# Mutations in a minibinder against a DUF2652 protein

The target was a DUF2652 domain-containing protein from Bacteroidota. Its site comprised a largely hydrophobic surface of helices and strands, bordered by acidic residues and the C-terminal tail. Every structure and binding outcome here was computed, and none was measured.

Target sequence: MNYSNKDKDIKNGIIIIPDISGYTRFVHNVDQTTGRIITYELLSAIISNNELSLNVSEIEGDAVLFYRYGYQPILEELVNQFERMLNSFNKKVEEISLRMGKGLSLSLKMIVHYGSFSEYNINGFTKLYGETVIEAHRLLKNSINSDCYLLITDKLFDNCNFSKGLHPNGLQAMQLCEVYGELRNICYCYYDYHNDSVLPE

Starting 85-residue minibinder: NKNQKKIIQLQFIIIRLKVKLKNGEDLTEKMRKNVKKYLSKRYNSLSKEDQDIFERYFAGKISEKKFLKFLIRFLEERLKELESQ

The two are predicted to dock like this:
Amino acid sequence: MNYSNKDKDIKNGIIIIPDISGYTRFVHNVDQTTGRIITYELLSAIISNNELSLNVSEIEGDAVLFYRYGYQPILEELVNQFERMLNSFNKKVEEISLRMGKGLSLSLKMIVHYGSFSEYNINGFTKLYGETVIEAHRLLKNSINSDCYLLITDKLFDNCNFSKGLHPNGLQAMQLCEVYGELRNICYCYYDYHNDSVLPE
Amino acid sequence: NKNQKKIIQLQFIIIRLKVKLKNGEDLTEKMRKNVKKYLSKRYNSLSKEDQDIFERYFAGKISEKKFLKFLIRFLEERLKELESQ
């Protein structure tokens, strides 16, 4: 056994976490059996729309942690992936609302992070390890005032330079940077999907 | 650049429209309404050809695909204007 050769198992990759907004209130307001069935339907709508060949690391209540090594998408691919999941999710919420005879206040947000991490297996569970994984989880708690957004850290697109072929810019006014205890600043850009109909003058 | 927030928002909108065009998807009703307002304010600055595309689309006489191609081109030109300021 040679543990030093496992340094080659530390790889750069993307972490993508779609997360259900309003989930805690939903769980509180719906009986346990109904809530569990609906949660399964909603998470399945997200997972079944995986067009980027992402691996699932964890499924936790209201979130799915996806990852893929050696993949650095362009913004168009990320926007498409989020919208496939968002559209499927919203359609499922509508179907459930009709079935129950009342509206559900649930929406979807997604964070995208990039960095190095590794895997380990413990009792049949594949787990991710590294500061990138910790950072991704902490990014779910952010200062964005919206329940439907796509968040992309500067680790994937340096200074939010989404595509140099489109319009590379110094985007310092666009960056939000948050300090997470002993971790470094994590800077990101986001698009609020509640602004999807507002064209800038 | 003083227009940075506008530039970023417009970049996302253009990419979202390109995704819709590639996937054969329609504008949402909310987005269609706001695009109509946006272009109406700028109607006199459109070429006669582009005025015709605008009018025919909202009369239901041209395809979504043709309108999206026009809209993307128009917004890309607007993006270049903002970046030059």

In this first working design, binder helix 1 lay against target L75, V79 and Y191, while helices 1, 2 and 4 met the tail, target D196 to E201. Residues below belong to the binder unless assigned to the target.

## I13->T + Y38->I

I13 in helix 1 and Y38 in helix 2 both rested against target L199. The double mutant was predicted to behave as an improved binder and became the working design. T13 and M31 now met target V198, and I38 touched target L199 and E201, although K6 and Q9 left target P200. Smaller side chains may have let the tail settle differently, but neither mutation was tested alone.

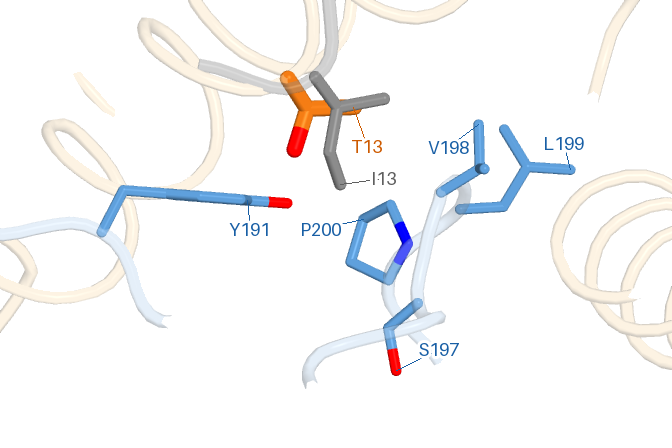
I13->T near target V198, L199 and P200, with the old side chain gray, the new one orange and target residues blue. Here and below, any dashes link polar atoms that lie close in one sampled model; only those that persist from model to model count as bonds in the text.

## V19->I

V19 in helix 1 contacted target V79 and N80. Following V19->I, the target was expected to be bound worse than by the working design, which was retained. I19 had the same partners, while K5 lost target M174. The extra methyl group may have nudged the helix, though the local contacts offered no explanation.

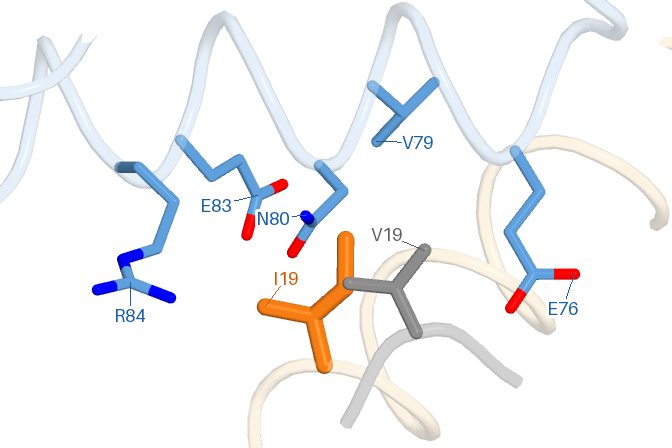
V19->I beside target E76, V79 and N80.

## L39->V + E83->Q

L39 in helix 2 touched target L199, whereas binder E83 in helix 4 had no stable partner. Carrying both mutations, the binder was impaired in predicted binding, and the pair was dropped. Neither new residue held a contact, and V35, F74 and N34 also disengaged from target L199. Shortening residue 39 plausibly loosened the packing around that leucine, although its effect was not isolated.

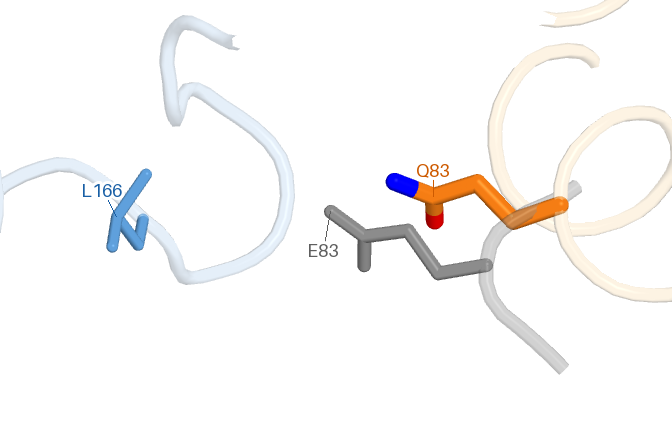
Binder E83->Q with target L166.

## N23->F

N23 in helix 1 hydrogen-bonded to target N80. In modelled binding, N23->F was neither a gain nor a loss, and it was not kept. The pose shifted, with F23 against target E76, E77 and N80 and K20 forming a salt bridge to target E83. F12 left target L75 and V79, perhaps offsetting those gains.

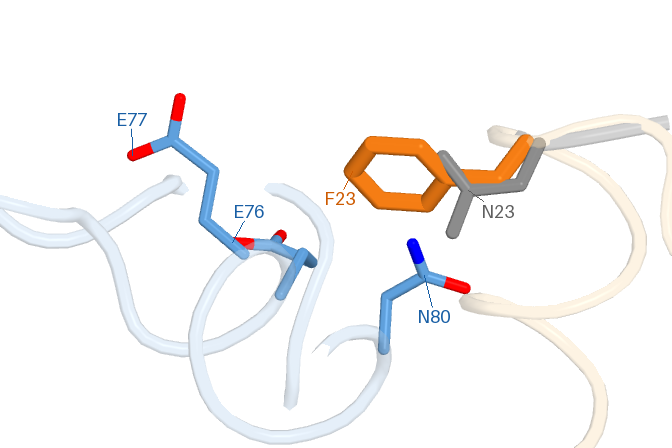
N23->F with target E76, E77 and N80, the old binder superimposed on the new pose.

## K30->R + I38->K

In helix 2, K30 lay against target D196, and I38 against target L199 and E201. With both mutations applied, binding was predicted to persist about unchanged, so the working design stood. R30 retained target D196, and K38 retained target L199 but not E201. The lysine's hydrocarbon stem may have substituted for isoleucine, while its charge found no salt bridge.

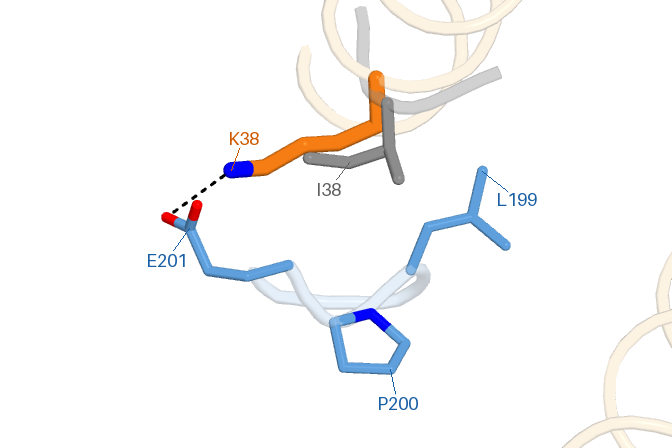
I38->K beside target L199, P200 and E201.

## Q11->F

Q11 in helix 1 only grazed target L166. Q11->F seemed to help predicted binding and entered the working design. The ring lay against target L75, F162, L166 and L171, while neighbouring F12 gave up target L75 and V79. Phenylalanine probably covered a hydrophobic patch that the polar glutamine had left largely unused.

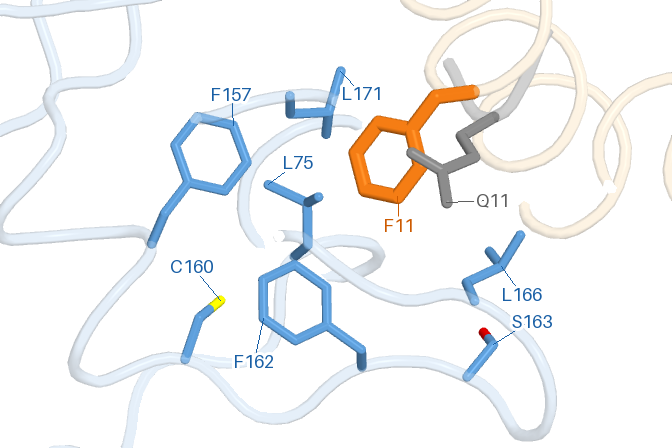
Q11->F among target L75, F162, L166 and L171.

## F11->K + N34->S

F11 occupied that patch, and N34 in helix 2 touched target S197 and hydrogen-bonded to the backbone of target V198 and L199. This mutant behaved in the prediction as a severely compromised binder and was discarded. No reliable pose emerged. A charge in the hydrophobic patch, a serine too short to reach the tail backbone, or both could have been responsible.

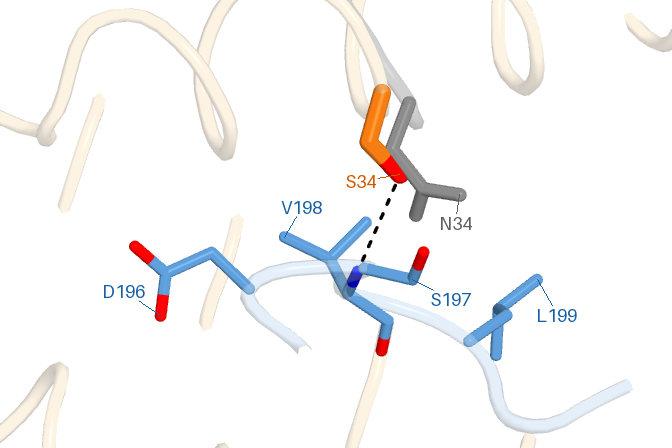
N34->S alongside target D196, S197, V198 and L199.

## Q9->L + I15->A

In helix 1, Q9 hydrogen-bonded to the backbone of target S197, and I15 contacted target L75, E76 and V79. Following these mutations, the target was expected to be bound better, and both were carried forward. L9 met target Y191 and P200, while A15 kept the isoleucine's partners. F12 gained target L75 and F162 as F11 released target L75 and L166, and K37 lost a salt bridge to target E201. Added nonpolar contact at position 9 or extra room at position 15 may have seated the helix better.

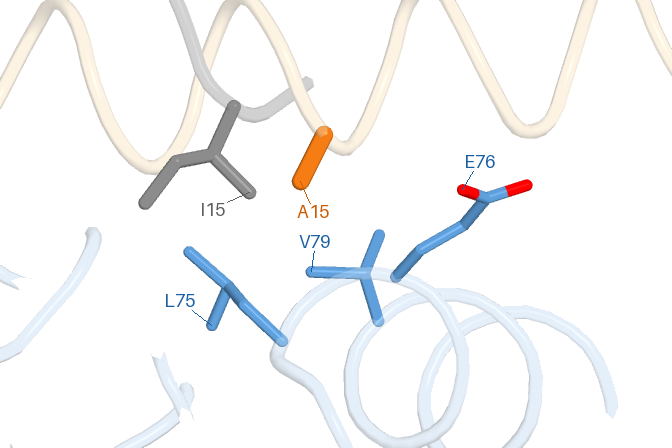
I15->A facing target L75, E76 and V79.

## K30->E + E83->K

K30 touched target D196, while binder E83 remained unengaged. Carrying both charge reversals, the binder was essentially unchanged in computed binding, and neither was adopted. E30 still lay against target D196, and K83 brushed target K164 and G165. Together with the earlier arginine mutant, this suggested that charge at position 30 mattered little.

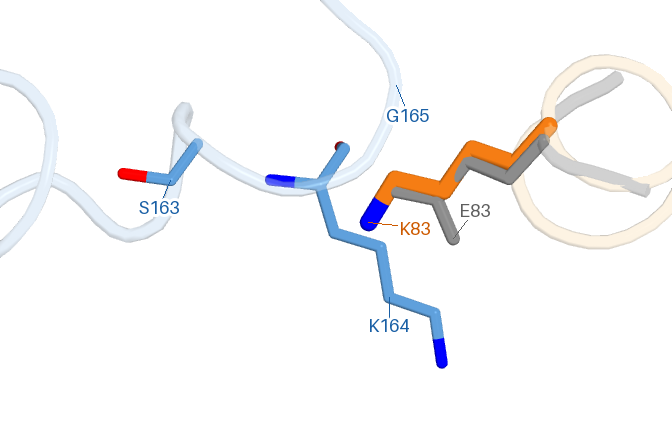
Binder E83->K near target S163, K164 and G165.

## E83->H

Binder E83, near the end of helix 4, had no persistent target contact. In predicted binding, E83->H was neither an advance nor a setback, leaving the working design in place. H83 only skimmed target G165 and L166, probably too peripherally to contribute.

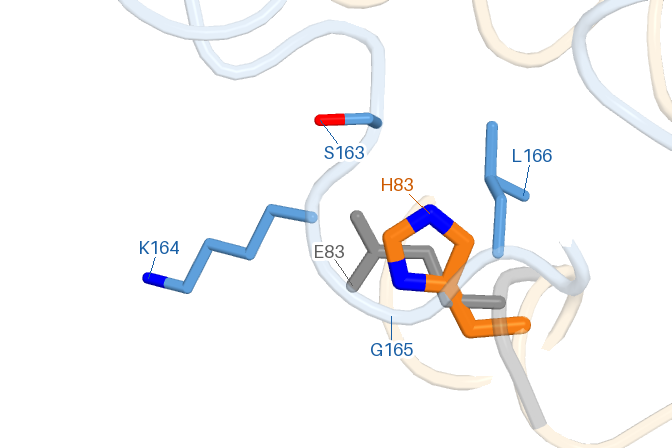
Binder E83->H near target G165 and L166.

## L10->W

L10 in helix 1 rested on target P200. When L10->W was applied, binding was predicted to weaken greatly, and leucine was retained. The mutant could not be placed on the target with confidence. The indole may have been too bulky to fit beside the tail.

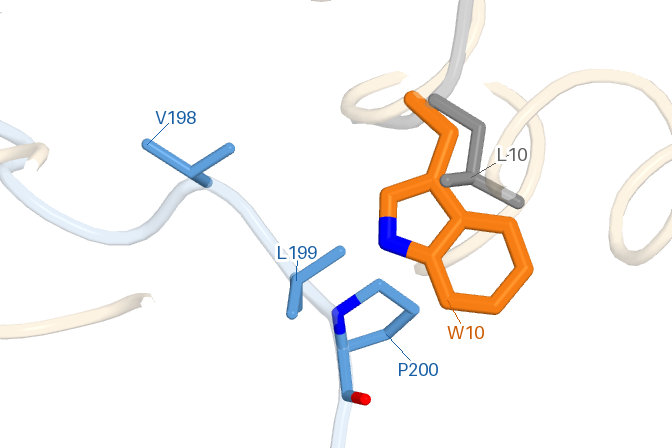
L10->W overlaid on the earlier design's pose, with target V198, L199 and P200.

## L75->K + E83->K

In helix 4, binder L75 contacted target L199, and binder E83 had no steady partner. The pair seemed to hurt modelled binding severely and was rejected. K75 hydrogen-bonded to the backbone of target P200 instead, K83 stayed free, and helix 1 lost contacts with target E76, C189 and V198. Because E83->K had been tolerated in another pair, the likelier cause was a charge replacing hydrophobic support for target L199.

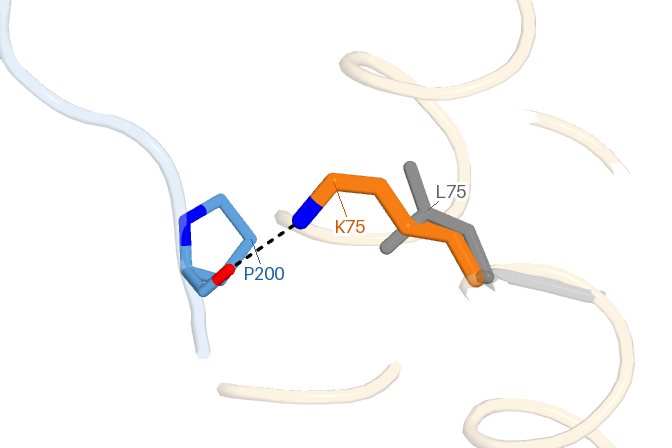
Binder L75->K with target P200, the old binder superimposed on the new pose.

## F12->V

F12 in helix 1 sat among target L75, L150, I152, F162, C189, Y190 and Y191. The F12->V mutant was predicted to be a compromised binder and was set aside. V12 reached only target Y191, so valine was probably too small to fill this hydrophobic pocket.

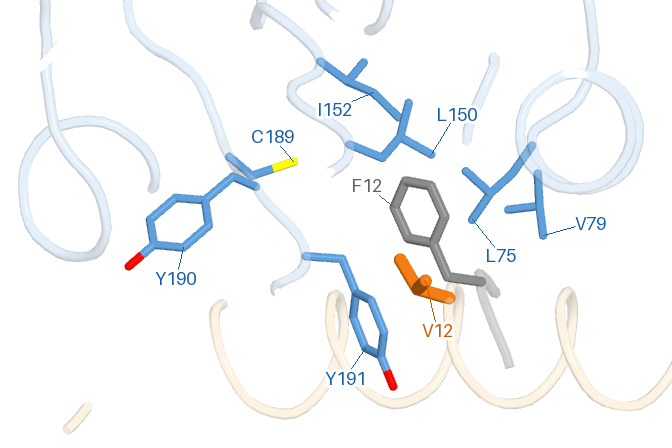
F12->V amid target L75, L150, I152, C189 and Y191.

## K18->A + R78->E

K18 in helix 1 lay against target E76, and R78 in helix 4 made marginal contact with target E201. Following both mutations, the target was expected to be bound far worse, so the working design stood. The pose was uncertain. Removing positive charges and adding a carboxylate near acidic target residues may have been unfavorable, although the modest original contacts did not explain so large a loss.

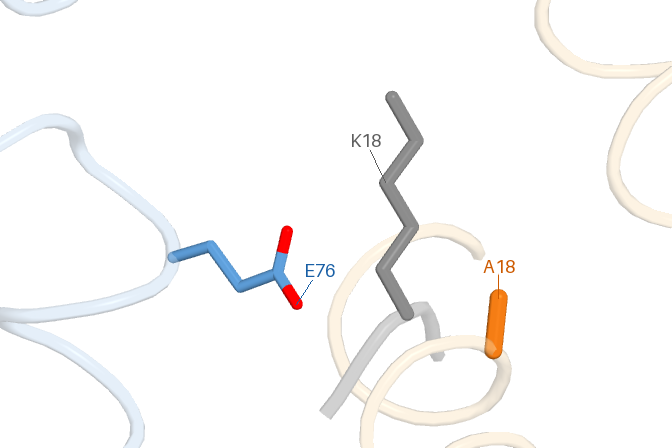
K18->A overlaid on the earlier design's pose, with target E76.

## L10->K

L10 still lay against target P200. Carrying L10->K, the binder was greatly impaired in predicted binding, and the mutation was dropped. No dependable pose was obtained. As tryptophan had also fared badly, the position appeared to require both moderate size and nonpolar character.

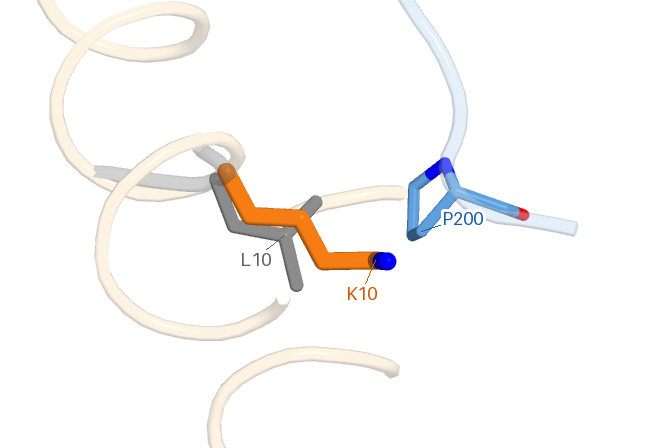
L10->K overlaid on the earlier design's pose, with target P200.

## L9->K + R16->Q

L9 touched target Y191 and P200. R16, also in helix 1, lay along target V79, Y191 and Y193, with a hydrogen bond to target Y191 and a salt bridge to target E83. In computed binding, the pair was a large step backward and was not kept. With no trustworthy pose, the cost of a charge at position 9 could not be distinguished from that of losing arginine's reach and charge.

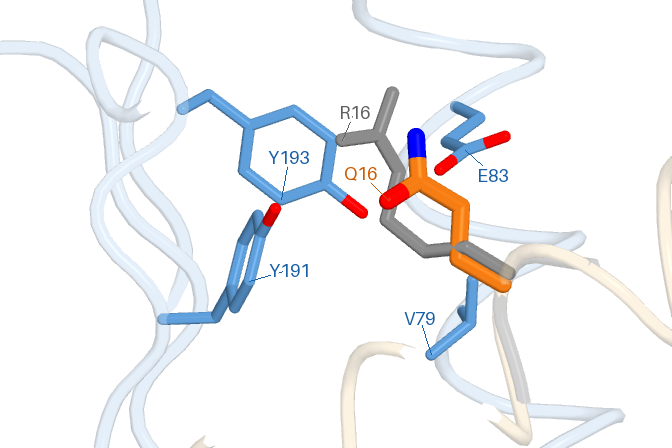
R16->Q overlaid on the earlier design's pose, with target V79, E83, Y191 and Y193.

## K37->D

K37 in helix 2 no longer had a stable target partner. When K37->D was applied, predicted binding remained about the same, and the working design was retained. D37 was likewise unengaged, which probably explained the tolerance, although R42 lost a hydrogen bond to the backbone of target P200.

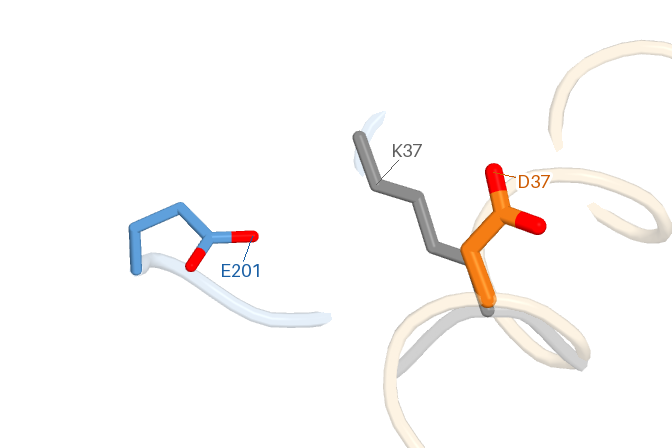
K37->D with target E201.

## Final design: Q9->L + Q11->F + I13->T + I15->A + Y38->I

The best design overall was predicted to bind far better than the starting design, with a confidently modelled interface.

Final sequence: NKNQKKIILLFFTIARLKVKLKNGEDLTEKMRKNVKKILSKRYNSLSKEDQDIFERYFAGKISEKKFLKFLIRFLEERLKELESQ

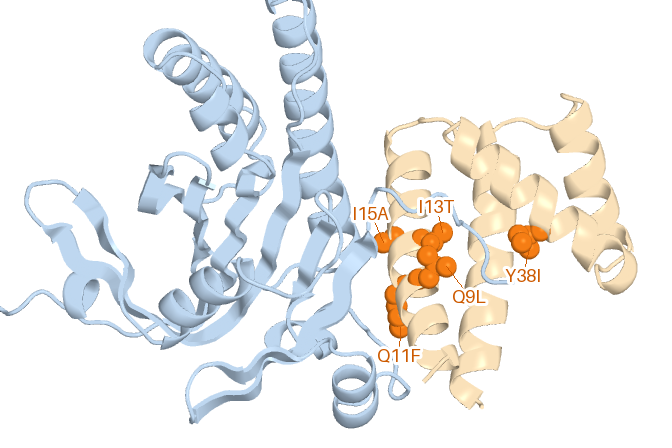
The final complex, with the target pale blue, the binder pale orange and side chains differing from the start as orange spheres.

The predictions favored a hydrophobic face on helix 1: phenylalanine at 12 in the pocket over the target's strands, phenylalanine at 11 beside target F162, and leucine at 10 on target P200. Leucine at 9 with alanine at 15, and threonine at 13 with isoleucine at 38, were favored as pairs. Paired mutations also suggested keeping L39 and binder L75 around target L199, N34 against the tail backbone, and basic R16, K18 and R78 near the acidic border.

Positions 23, 30, 37 and 83 tolerated substitutions without predicted benefit. The predictions disfavored isoleucine at 19, a smaller side chain at 12, and tryptophan or lysine at 10. On the less direct evidence of double mutants, they also argued against lysine at the hydrophobic positions 9, 11 and 75.